# Reading a Nanobody Interface on RecR, One Swap at a Time

The target is the recombination protein RecR from Bacteria, which takes part in DNA repair. The binder is a nanobody. Both chains are numbered sequentially from their first residue, not by an antibody numbering scheme.

Target sequence: MYSSSINKLIDALKKLPSVGQHTAQRYVFHLLKSGKVEVNELKNSLENLLKNIKSCEVCWNFSDFNPCEICSNQKRDQNQICIVDEAQSVAALEKTGAYVGVYHILRGTIDVSDEDALANLKVRELFERIKINQNIQEIILALNPDMPGETTMLYLEKQIKLLNPQIKVTRLARGLPMGSDLQYSDEITLGSALKNRFSNIN

Starting binder sequence: EVQLVESGGGLVQPGGSLRLSCAASDYNENIGVRGWYRQAPGKGREFVAAILVDGSTYYADSVKGRFTISRDNSKNTVYLQMNSLRAEDTAVYYCAALEFPPDLKWYWGQGTQVTVSS

Here is the predicted structure of the unmutated complex.
Amino acid sequence: MYSSSINKLIDALKKLPSVGQHTAQRYVFHLLKSGKVEVNELKNSLENLLKNIKSCEVCWNFSDFNPCEICSNQKRDQNQICIVDEAQSVAALEKTGAYVGVYHILRGTIDVSDEDALANLKVRELFERIKINQNIQEIILALNPDMPGETTMLYLEKQIKLLNPQIKVTRLARGLPMGSDLQYSDEITLGSALKNRFSNIN
Amino acid sequence: EVQLVESGGGLVQPGGSLRLSCAASDYNENIGVRGWYRQAPGKGREFVAAILVDGSTYYADSVKGRFTISRDNSKNTVYLQMNSLRAEDTAVYYCAALEFPPDLKWYWGQGTQVTVSS
């Protein structure tokens, strides 16, 4: 019943996670009622994202720069790498102020139901990064403590030790509830878990 | 090569119980995950339960509270205790093991039939 322009925007918004027909309609009709300034700000932000965002060739974060601001920052400890599954977790860990190393974003975790589980992950890139930099002292496994995350952490620990047995492999402390999602943990809880990290005990 | 042999399948009435066993031969230290998957007729293989080398256990939502995975390391055997069985649990149950580095390598048993019917 809506115009083509309205329906096309509704359909585009419905592709976003947790956005159904009613939510998309609410957003579109809000935009129709708002002033041209608000609509243009949204449009310009989307356009800016499309033009400027890059994948960091070192850690696979999303940034306006390649390498990203964290990887390029020489005040950071370049020999401490925190491994996360998604870029959103970097923002969460950075908010704690507790971490001074660099990151590696895997862009997922091992799905044990998928025989090609490694194909879409930045695991090969991590192993090349480890081979190139013999000065790495610690790798922190900061994946969710659920089955895909635990499987991924076990796999990474074994492979990292094969590549360089001198690297200390640690994981976040057990202060997080089982099954919790790292990127939705509150800032204090996540910072405490990071500060109380322990070595993976074999 | 790791070889997996399942046993314990069979016919059971709804509400009944079965215990599946999966013995591993030629086990190696790089096995990081042991688990159970199932395949009903006309469906893809679905995850049921897993136990990781650190002892952590995980379950599909459809079986939580009814199934329990466990292991006996002295026998290199993993068990699946299936209680409160339902008709929708009818499937071929496969034991699986996942060997880590450098790649992921899956080992599968031949499967054991579980049939839940009156």

Every structure and every outcome below is computed; none has been tested in the laboratory.

How does the starting design sit? Its CDR3 lies over a helical patch of the target, where Phe100 meets Thr151, Leu154, Tyr155 and Lys158, and Leu104 reaches Ile110, Leu118 and Tyr155. Trp106 covers the target's Val112. CDR2 lies alongside, with Ala50 and Tyr58 on Met147 and Leu52 and Val53 on Leu154. From CDR1, the backbone of Glu29 hydrogen-bonds to Lys158. Each variant below changes the incumbent, meaning the best design so far.

## D54N

Asp54 in CDR2 sits close to the target's Glu150, acid facing acid. What happens when a neutral amide takes its place?

Result: computed binding goes up, and this variant becomes the incumbent. Asn54 now hydrogen-bonds to Glu150 and touches Leu154. Nearby, the binder's Asn30 gains a hydrogen bond to Lys158, while Phe100 loses its contact with that lysine. The likely reason is charge: the swap removes a repulsion and leaves a group that can pair with the acid.

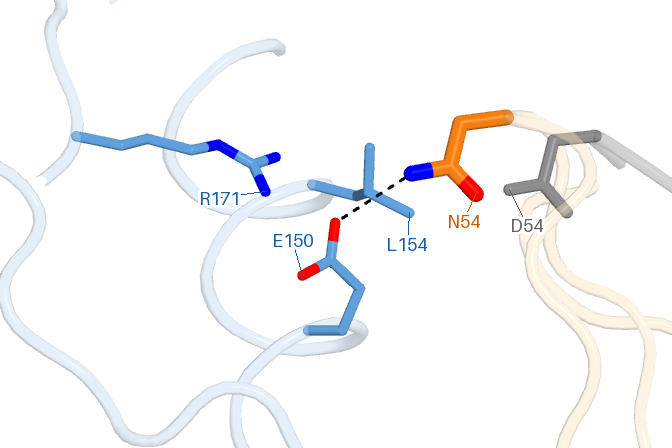
D54N in close-up, with the old side chain in gray, the new one in orange and the target's Glu150, Leu154 and Arg171 in blue. Only one of the repeated predictions is pictured each time, with dashes for its possible hydrogen bonds; some don't hold up in repeat predictions, and the text doesn't count them.

## P102V with L104I

Two CDR3 swaps arrive together. Pro102 offers a backbone hydrogen bond to the target's Tyr155, and Leu104 rests on Ile110, Leu118 and Tyr155. Can Val and Ile do the same work?

Result: the pair is expected to hurt, and the incumbent stays. Yet both new residues keep the contacts of the old ones. What disappears is next door: Pro101 lets go of Tyr155, Lys158 and Gln159. That loss may carry the cost, but the test cannot say which swap causes it.

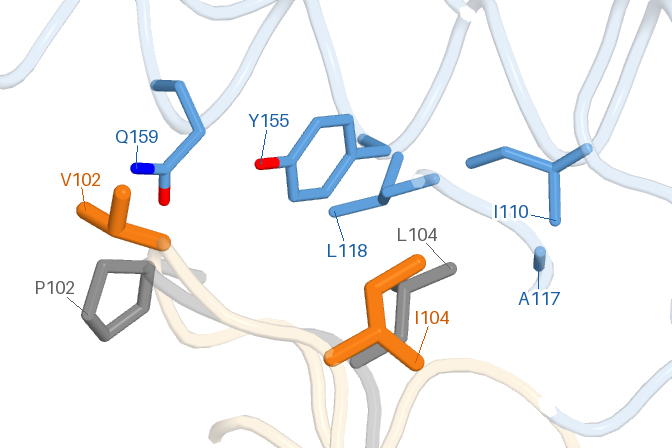
L104I and P102V in close-up, with the target's Ile110, Ala117, Leu118, Tyr155 and Gln159.

## E29Y with F100Y

Glu29 in CDR1 holds Lys158 through its backbone, and Phe100 in CDR3 lies against Thr151, Leu154 and Tyr155. What if both become tyrosine?

Result: computed binding goes down, so the incumbent is kept. Tyr29 has no lasting contact with the target, and Tyr100 keeps Leu154 and Tyr155 but loses Thr151. Fewer contacts fit a weaker prediction, though the two swaps cannot be separated here.

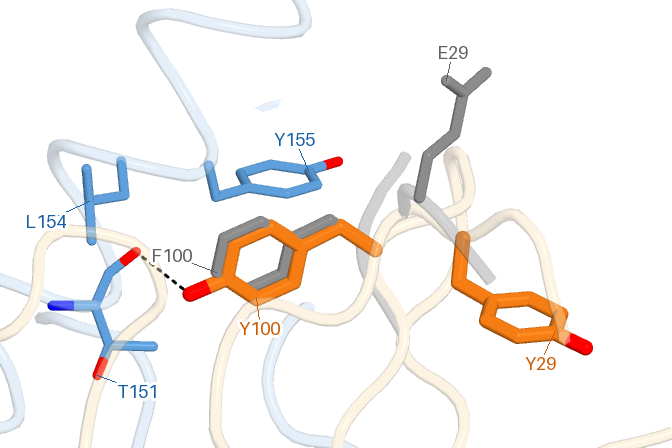
F100Y and E29Y in close-up, with the target's Thr151, Leu154 and Tyr155.

## V53S

Val53 in CDR2 lies against the target's Leu154. Does it matter if this greasy side chain becomes a small polar one?

Result: hardly at all; computed binding stays about level, and the incumbent is retained. Ser53 only grazes Leu154, as its smaller, more polar side chain would suggest. Meanwhile the binder's Tyr58 picks up Glu150, which may make up for the loss.

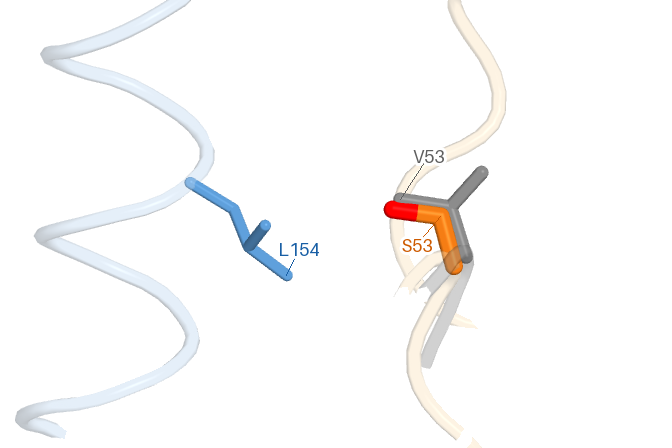
V53S in close-up, with the target's Leu154.

## P102F

Position 102 comes up again, this time alone. Pro102 contributes a backbone hydrogen bond to Tyr155. Could a large aromatic ring add more?

Result: no clear change in computed binding, and the incumbent remains. Phe102 keeps the bond to Tyr155, adds a backbone hydrogen bond to Gln159 and lies against that residue too. Pro101 shifts its contact from Tyr155 to Leu162. The extra contacts bring no visible benefit, perhaps because a greasy ring gains little beside a polar glutamine.

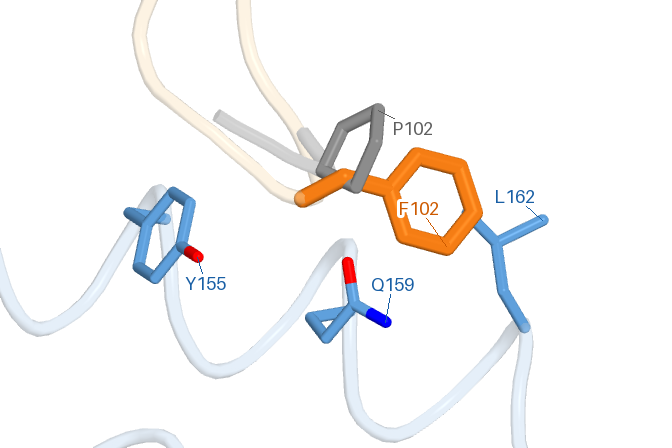
P102F in close-up, with the target's Tyr155, Gln159 and Leu162.

## F100L

Phe100 touches Thr151, Leu154 and Tyr155. Is a smaller greasy side chain, without the ring, enough?

Result: this swap is expected to reduce affinity, and the incumbent holds. Leu100 still meets Leu154 and Tyr155 but not Thr151. Asn54 also loses its hydrogen bond to Glu150 and its contact with Leu154, while Tyr58 gains Glu150. Leucine's smaller size may leave this patch less well filled.

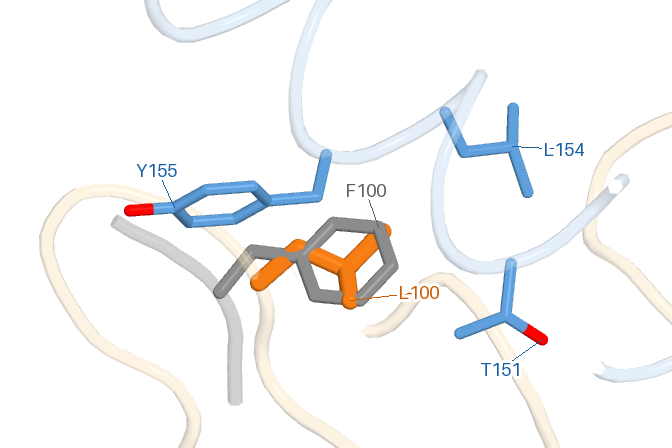
F100L in close-up, with the target's Thr151, Leu154 and Tyr155.

## L98G

Leu98, near the start of CDR3, makes only slight contact with the target's Thr151. If it does so little there, can its side chain be removed?

Result: computed binding goes down, and the incumbent is unchanged. Gly98 touches nothing on the target, but the larger losses are elsewhere: Asn30 drops its hydrogen bond to Lys158, Leu52 leaves Leu154, and Asn54 drops its bond to Glu150. Tyr58 gains Glu150. Glycine has no side chain to offer, so Leu98 may matter more for supporting its neighbors than for touching RecR.

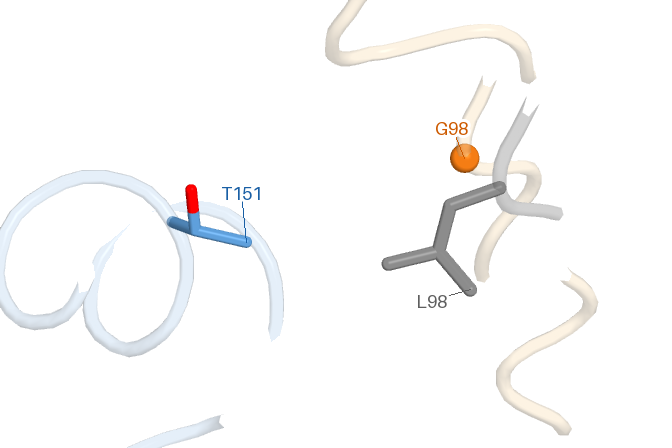
L98G in close-up, with the target's Thr151.

## E29D

Glu29 uses its backbone to hold Lys158. Does shortening the side chain, with the charge kept, make a difference?

Result: computed binding is essentially unchanged, and the incumbent stays in place. Asp29 makes the same backbone hydrogen bond to Lys158. That is reasonable, since the swap preserves the charge and the contact does not come from the side chain.

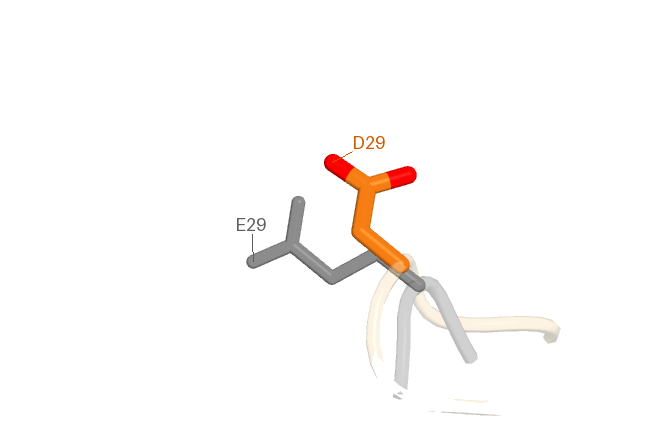
E29D in close-up, where no target residue is close enough to be drawn.

## V33E

Val33 in CDR1 lightly touches the target's Met147 and Thr151. Would an acid do better here?

Result: neither better nor worse, as far as the prediction shows, so the incumbent is kept. Glu33 forms a hydrogen bond to Thr151. Its benefit may be offset by placing a charge near greasy Met147.

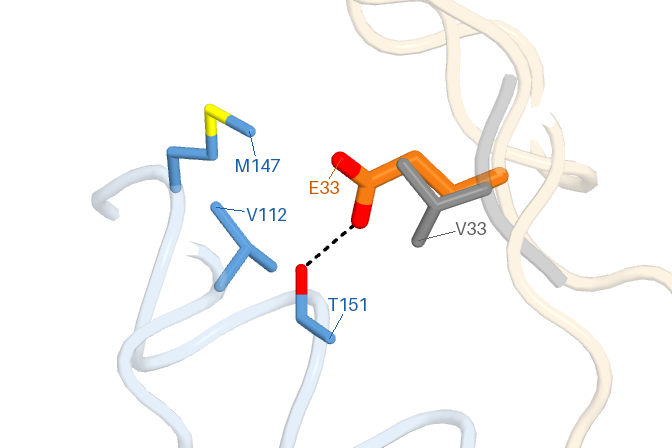
V33E in close-up, with the target's Val112, Met147 and Thr151.

## L52W with F100I

Leu52 in CDR2 covers Glu150 and Leu154, and Phe100 covers Thr151, Leu154 and Tyr155. What if the first grows into tryptophan while the second shrinks to isoleucine?

Result: computed binding goes down sharply, and the incumbent stands. Neither new side chain is placed reliably in the model, so its contacts cannot be read. A bulky indole in place of leucine may be too large for the site, but the blame cannot be divided between the swaps.

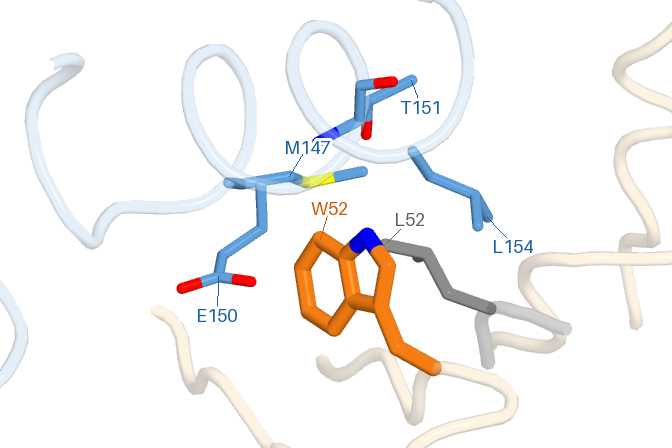
L52W in close-up, with the target's Met147, Glu150, Thr151 and Leu154.

## P101V with P102I

Pro101 touches Tyr155, Lys158 and Gln159, and Pro102 gives its backbone hydrogen bond to Tyr155. What do two branched, greasy residues do in their place?

Result: together they are expected to enhance affinity, and this variant becomes the new incumbent. Val101 merely skims Tyr155 and Gln159, but Ile102 keeps the backbone bond and reaches the target's Phe127. Elsewhere, Arg45 forms a salt bridge with Glu115, and the backbone of Phe100 hydrogen-bonds to Gln159. Greasy Ile102 against the Phe127 ring is a plausible source of the gain, though the pair was not split.

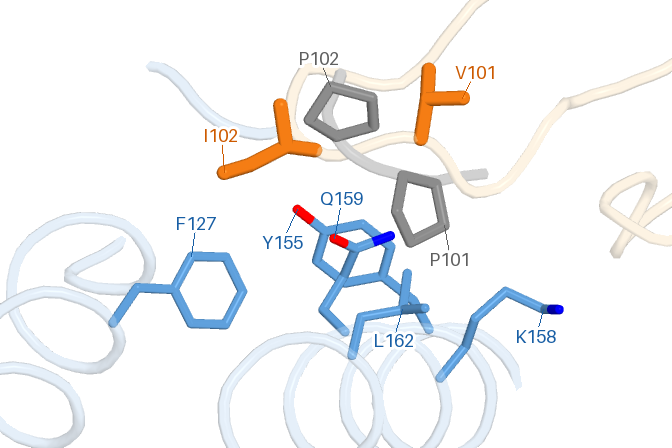
P102I and P101V in close-up, with the target's Phe127, Tyr155, Lys158, Gln159 and Leu162.

## N30E with A50Y

Asn30 in CDR1 hydrogen-bonds to Lys158, and small Ala50 in CDR2 sits on Met147. Would an acid facing the lysine, plus a larger ring over the methionine, improve the fit?

Result: computed binding goes down, and the incumbent is not replaced. On paper the contacts look richer: Glu30 makes a salt bridge with Lys158, and Tyr50 touches both Val112 and Met147. The contacts therefore do not explain the drop. Tyr50's added bulk could be a cost, but that remains a guess.

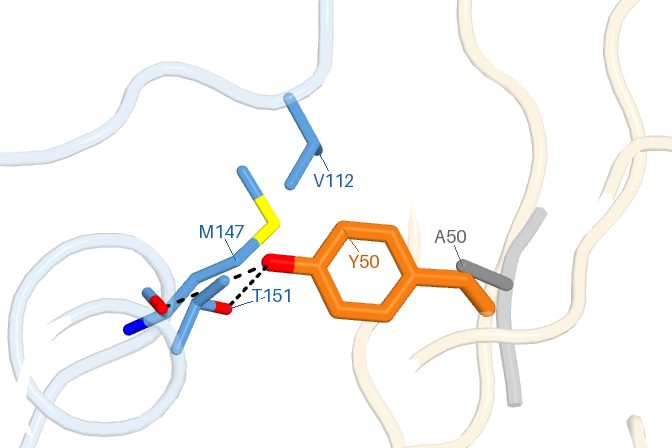
A50Y in close-up, with the target's Val112, Met147 and Thr151.

## F100M with W106S

Phe100 covers Thr151, Leu154 and Tyr155, and Trp106 covers Val112 and Glu115. Can a flexible methionine and a small serine stand in for two aromatic rings?

Result: computed binding holds about steady, and the incumbent carries on. Met100 exchanges Thr151 for Lys158 and keeps its backbone bond to Gln159; Ser106 only brushes Val112. Hydrogen bonds from Tyr37 to the backbone of Val112 and from Asn54 to Glu150 are lost, as is the Arg45 salt bridge with Glu115. In exchange, Val33 reaches Thr151, Tyr58 reaches Glu150 and Trp108 reaches Val112. These gains may balance the losses.

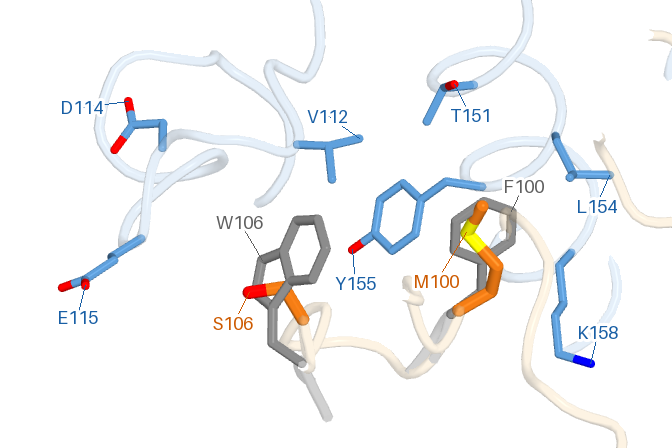
F100M and W106S in close-up, with the target's Val112, Asp114, Glu115, Thr151, Leu154, Tyr155 and Lys158.

## K105R

Lys105 in CDR3 has no lasting contact with the target. Does exchanging it for another positive residue change anything?

Result: very little; computed binding is about the same, and the incumbent stays. Arg105 finds no partner on the target either. The salt bridge between Arg45 and Glu115 disappears without a visible penalty. An unchanged charge at a position off the interface fits this quiet outcome.

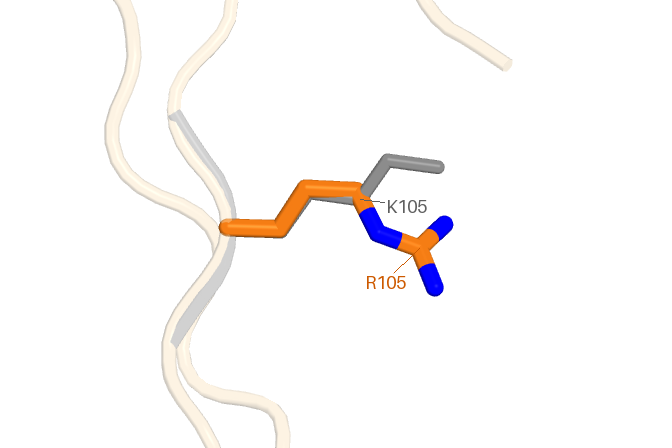
K105R in close-up, where no target residue is close enough to be drawn.

## N54F with I102Y

Asn54 hydrogen-bonds to Glu150 and touches Leu154, while Ile102 lies on Phe127. What if both become aromatic?

Result: the double swap is expected to hurt, leaving the incumbent as it was. Phe54 keeps Leu154 but loses the bond to Glu150, since its side chain cannot hydrogen-bond to an acid as an amide can. Tyr102 retains both Phe127 and the backbone bond to Tyr155. The visible loss is at position 54, but a cost from Tyr102 cannot be excluded.

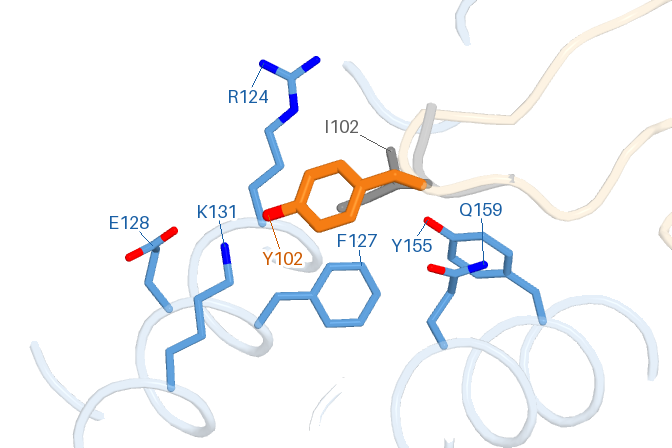
I102Y in close-up, with the target's Arg124, Phe127, Glu128, Lys131, Tyr155 and Gln159.

## N30Y with D103F

Asn30 hydrogen-bonds to Lys158, and Asp103 in CDR3 forms a salt bridge with the target's Arg124. Can aromatic rings replace these polar links?

Result: computed binding goes down, and the incumbent is retained. Tyr30 still touches Lys158, and Phe103 still touches Arg124, but the hydrogen bond and the salt bridge are both gone. Losing polar partners for two positive target residues is a likely cause, shared between the swaps in unknown proportion.

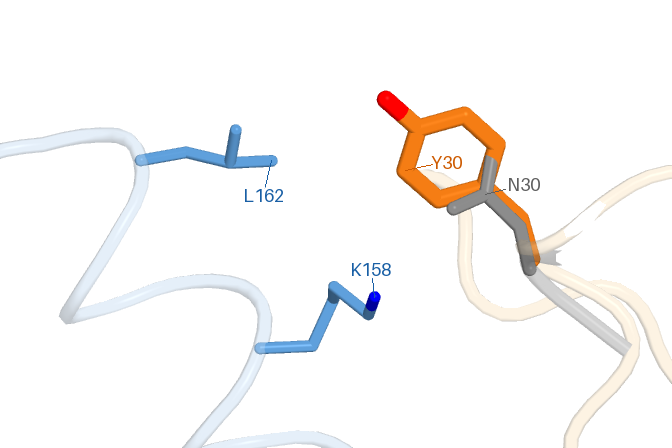
N30Y in close-up, with the target's Lys158 and Leu162.

## F100Y

Phe100 now meets Thr151, Leu154 and Tyr155 and adds a backbone hydrogen bond to Gln159. On this incumbent, what does one added hydroxyl do?

Result: it is expected to reduce affinity, so the incumbent is kept. Tyr100 retains every one of those contacts, so they do not explain the drop. One possibility is that the polar hydroxyl is poorly suited to a largely greasy spot.

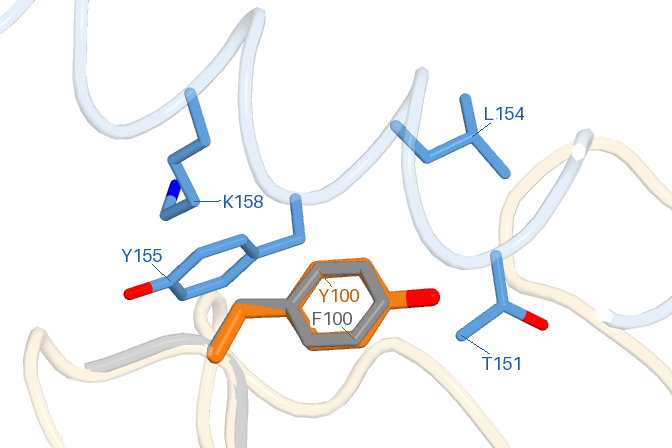
F100Y in close-up, with the target's Thr151, Leu154, Tyr155 and Lys158.

## The final design

The best design overall is the incumbent carrying D54N, P101V and P102I. Its computed binding is far better than that of the start, and its predicted interface is moderately confident.

Final binder sequence: EVQLVESGGGLVQPGGSLRLSCAASDYNENIGVRGWYRQAPGKGREFVAAILVNGSTYYADSVKGRFTISRDNSKNTVYLQMNSLRAEDTAVYYCAALEFVIDLKWYWGQGTQVTVSS

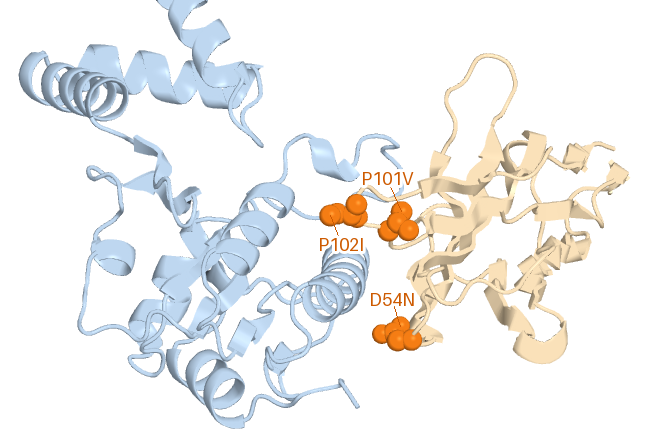
The whole final complex, with the target in pale blue, the binder in pale orange and the side chains that differ from the start as orange spheres.

## What this target wants from a binder

The predictions favor a greasy center with polar links around it. At the center is position 100, over Thr151, Leu154 and Tyr155. Phenylalanine is the favored choice: leucine and tyrosine each lower computed binding when tried alone. Methionine appears tolerable, though it was tested only alongside W106S. Leu104 anchors the neighboring patch of Ile110, Leu118 and Tyr155.

Position 102 seems to favor a greasy side chain that reaches Phe127 while its backbone holds Tyr155. Isoleucine does this in the final design, although its benefit was never separated from that of Val101.

Around this center, charge and hydrogen bonding count. Facing Glu150, position 54 favors a neutral, hydrogen-bonding asparagine over an acid, the clearest single-swap lesson here. Asn30 opposite Lys158 and Asp103 opposite Arg124 are best kept, though both were changed only in combinations. In CDR2, Leu52 and Ala50 are also safer left alone, with the same caution.

Some positions look forgiving: 29 accepts aspartate, 53 accepts serine, 33 accepts glutamate and 105 accepts arginine. The Arg45 salt bridge with Glu115 also seems dispensable. Leu98 does not, despite its slight contact with the target. The predictions advise against placing an acid beside Glu150, trimming Leu98 to glycine, or assuming that more contacts must mean stronger binding.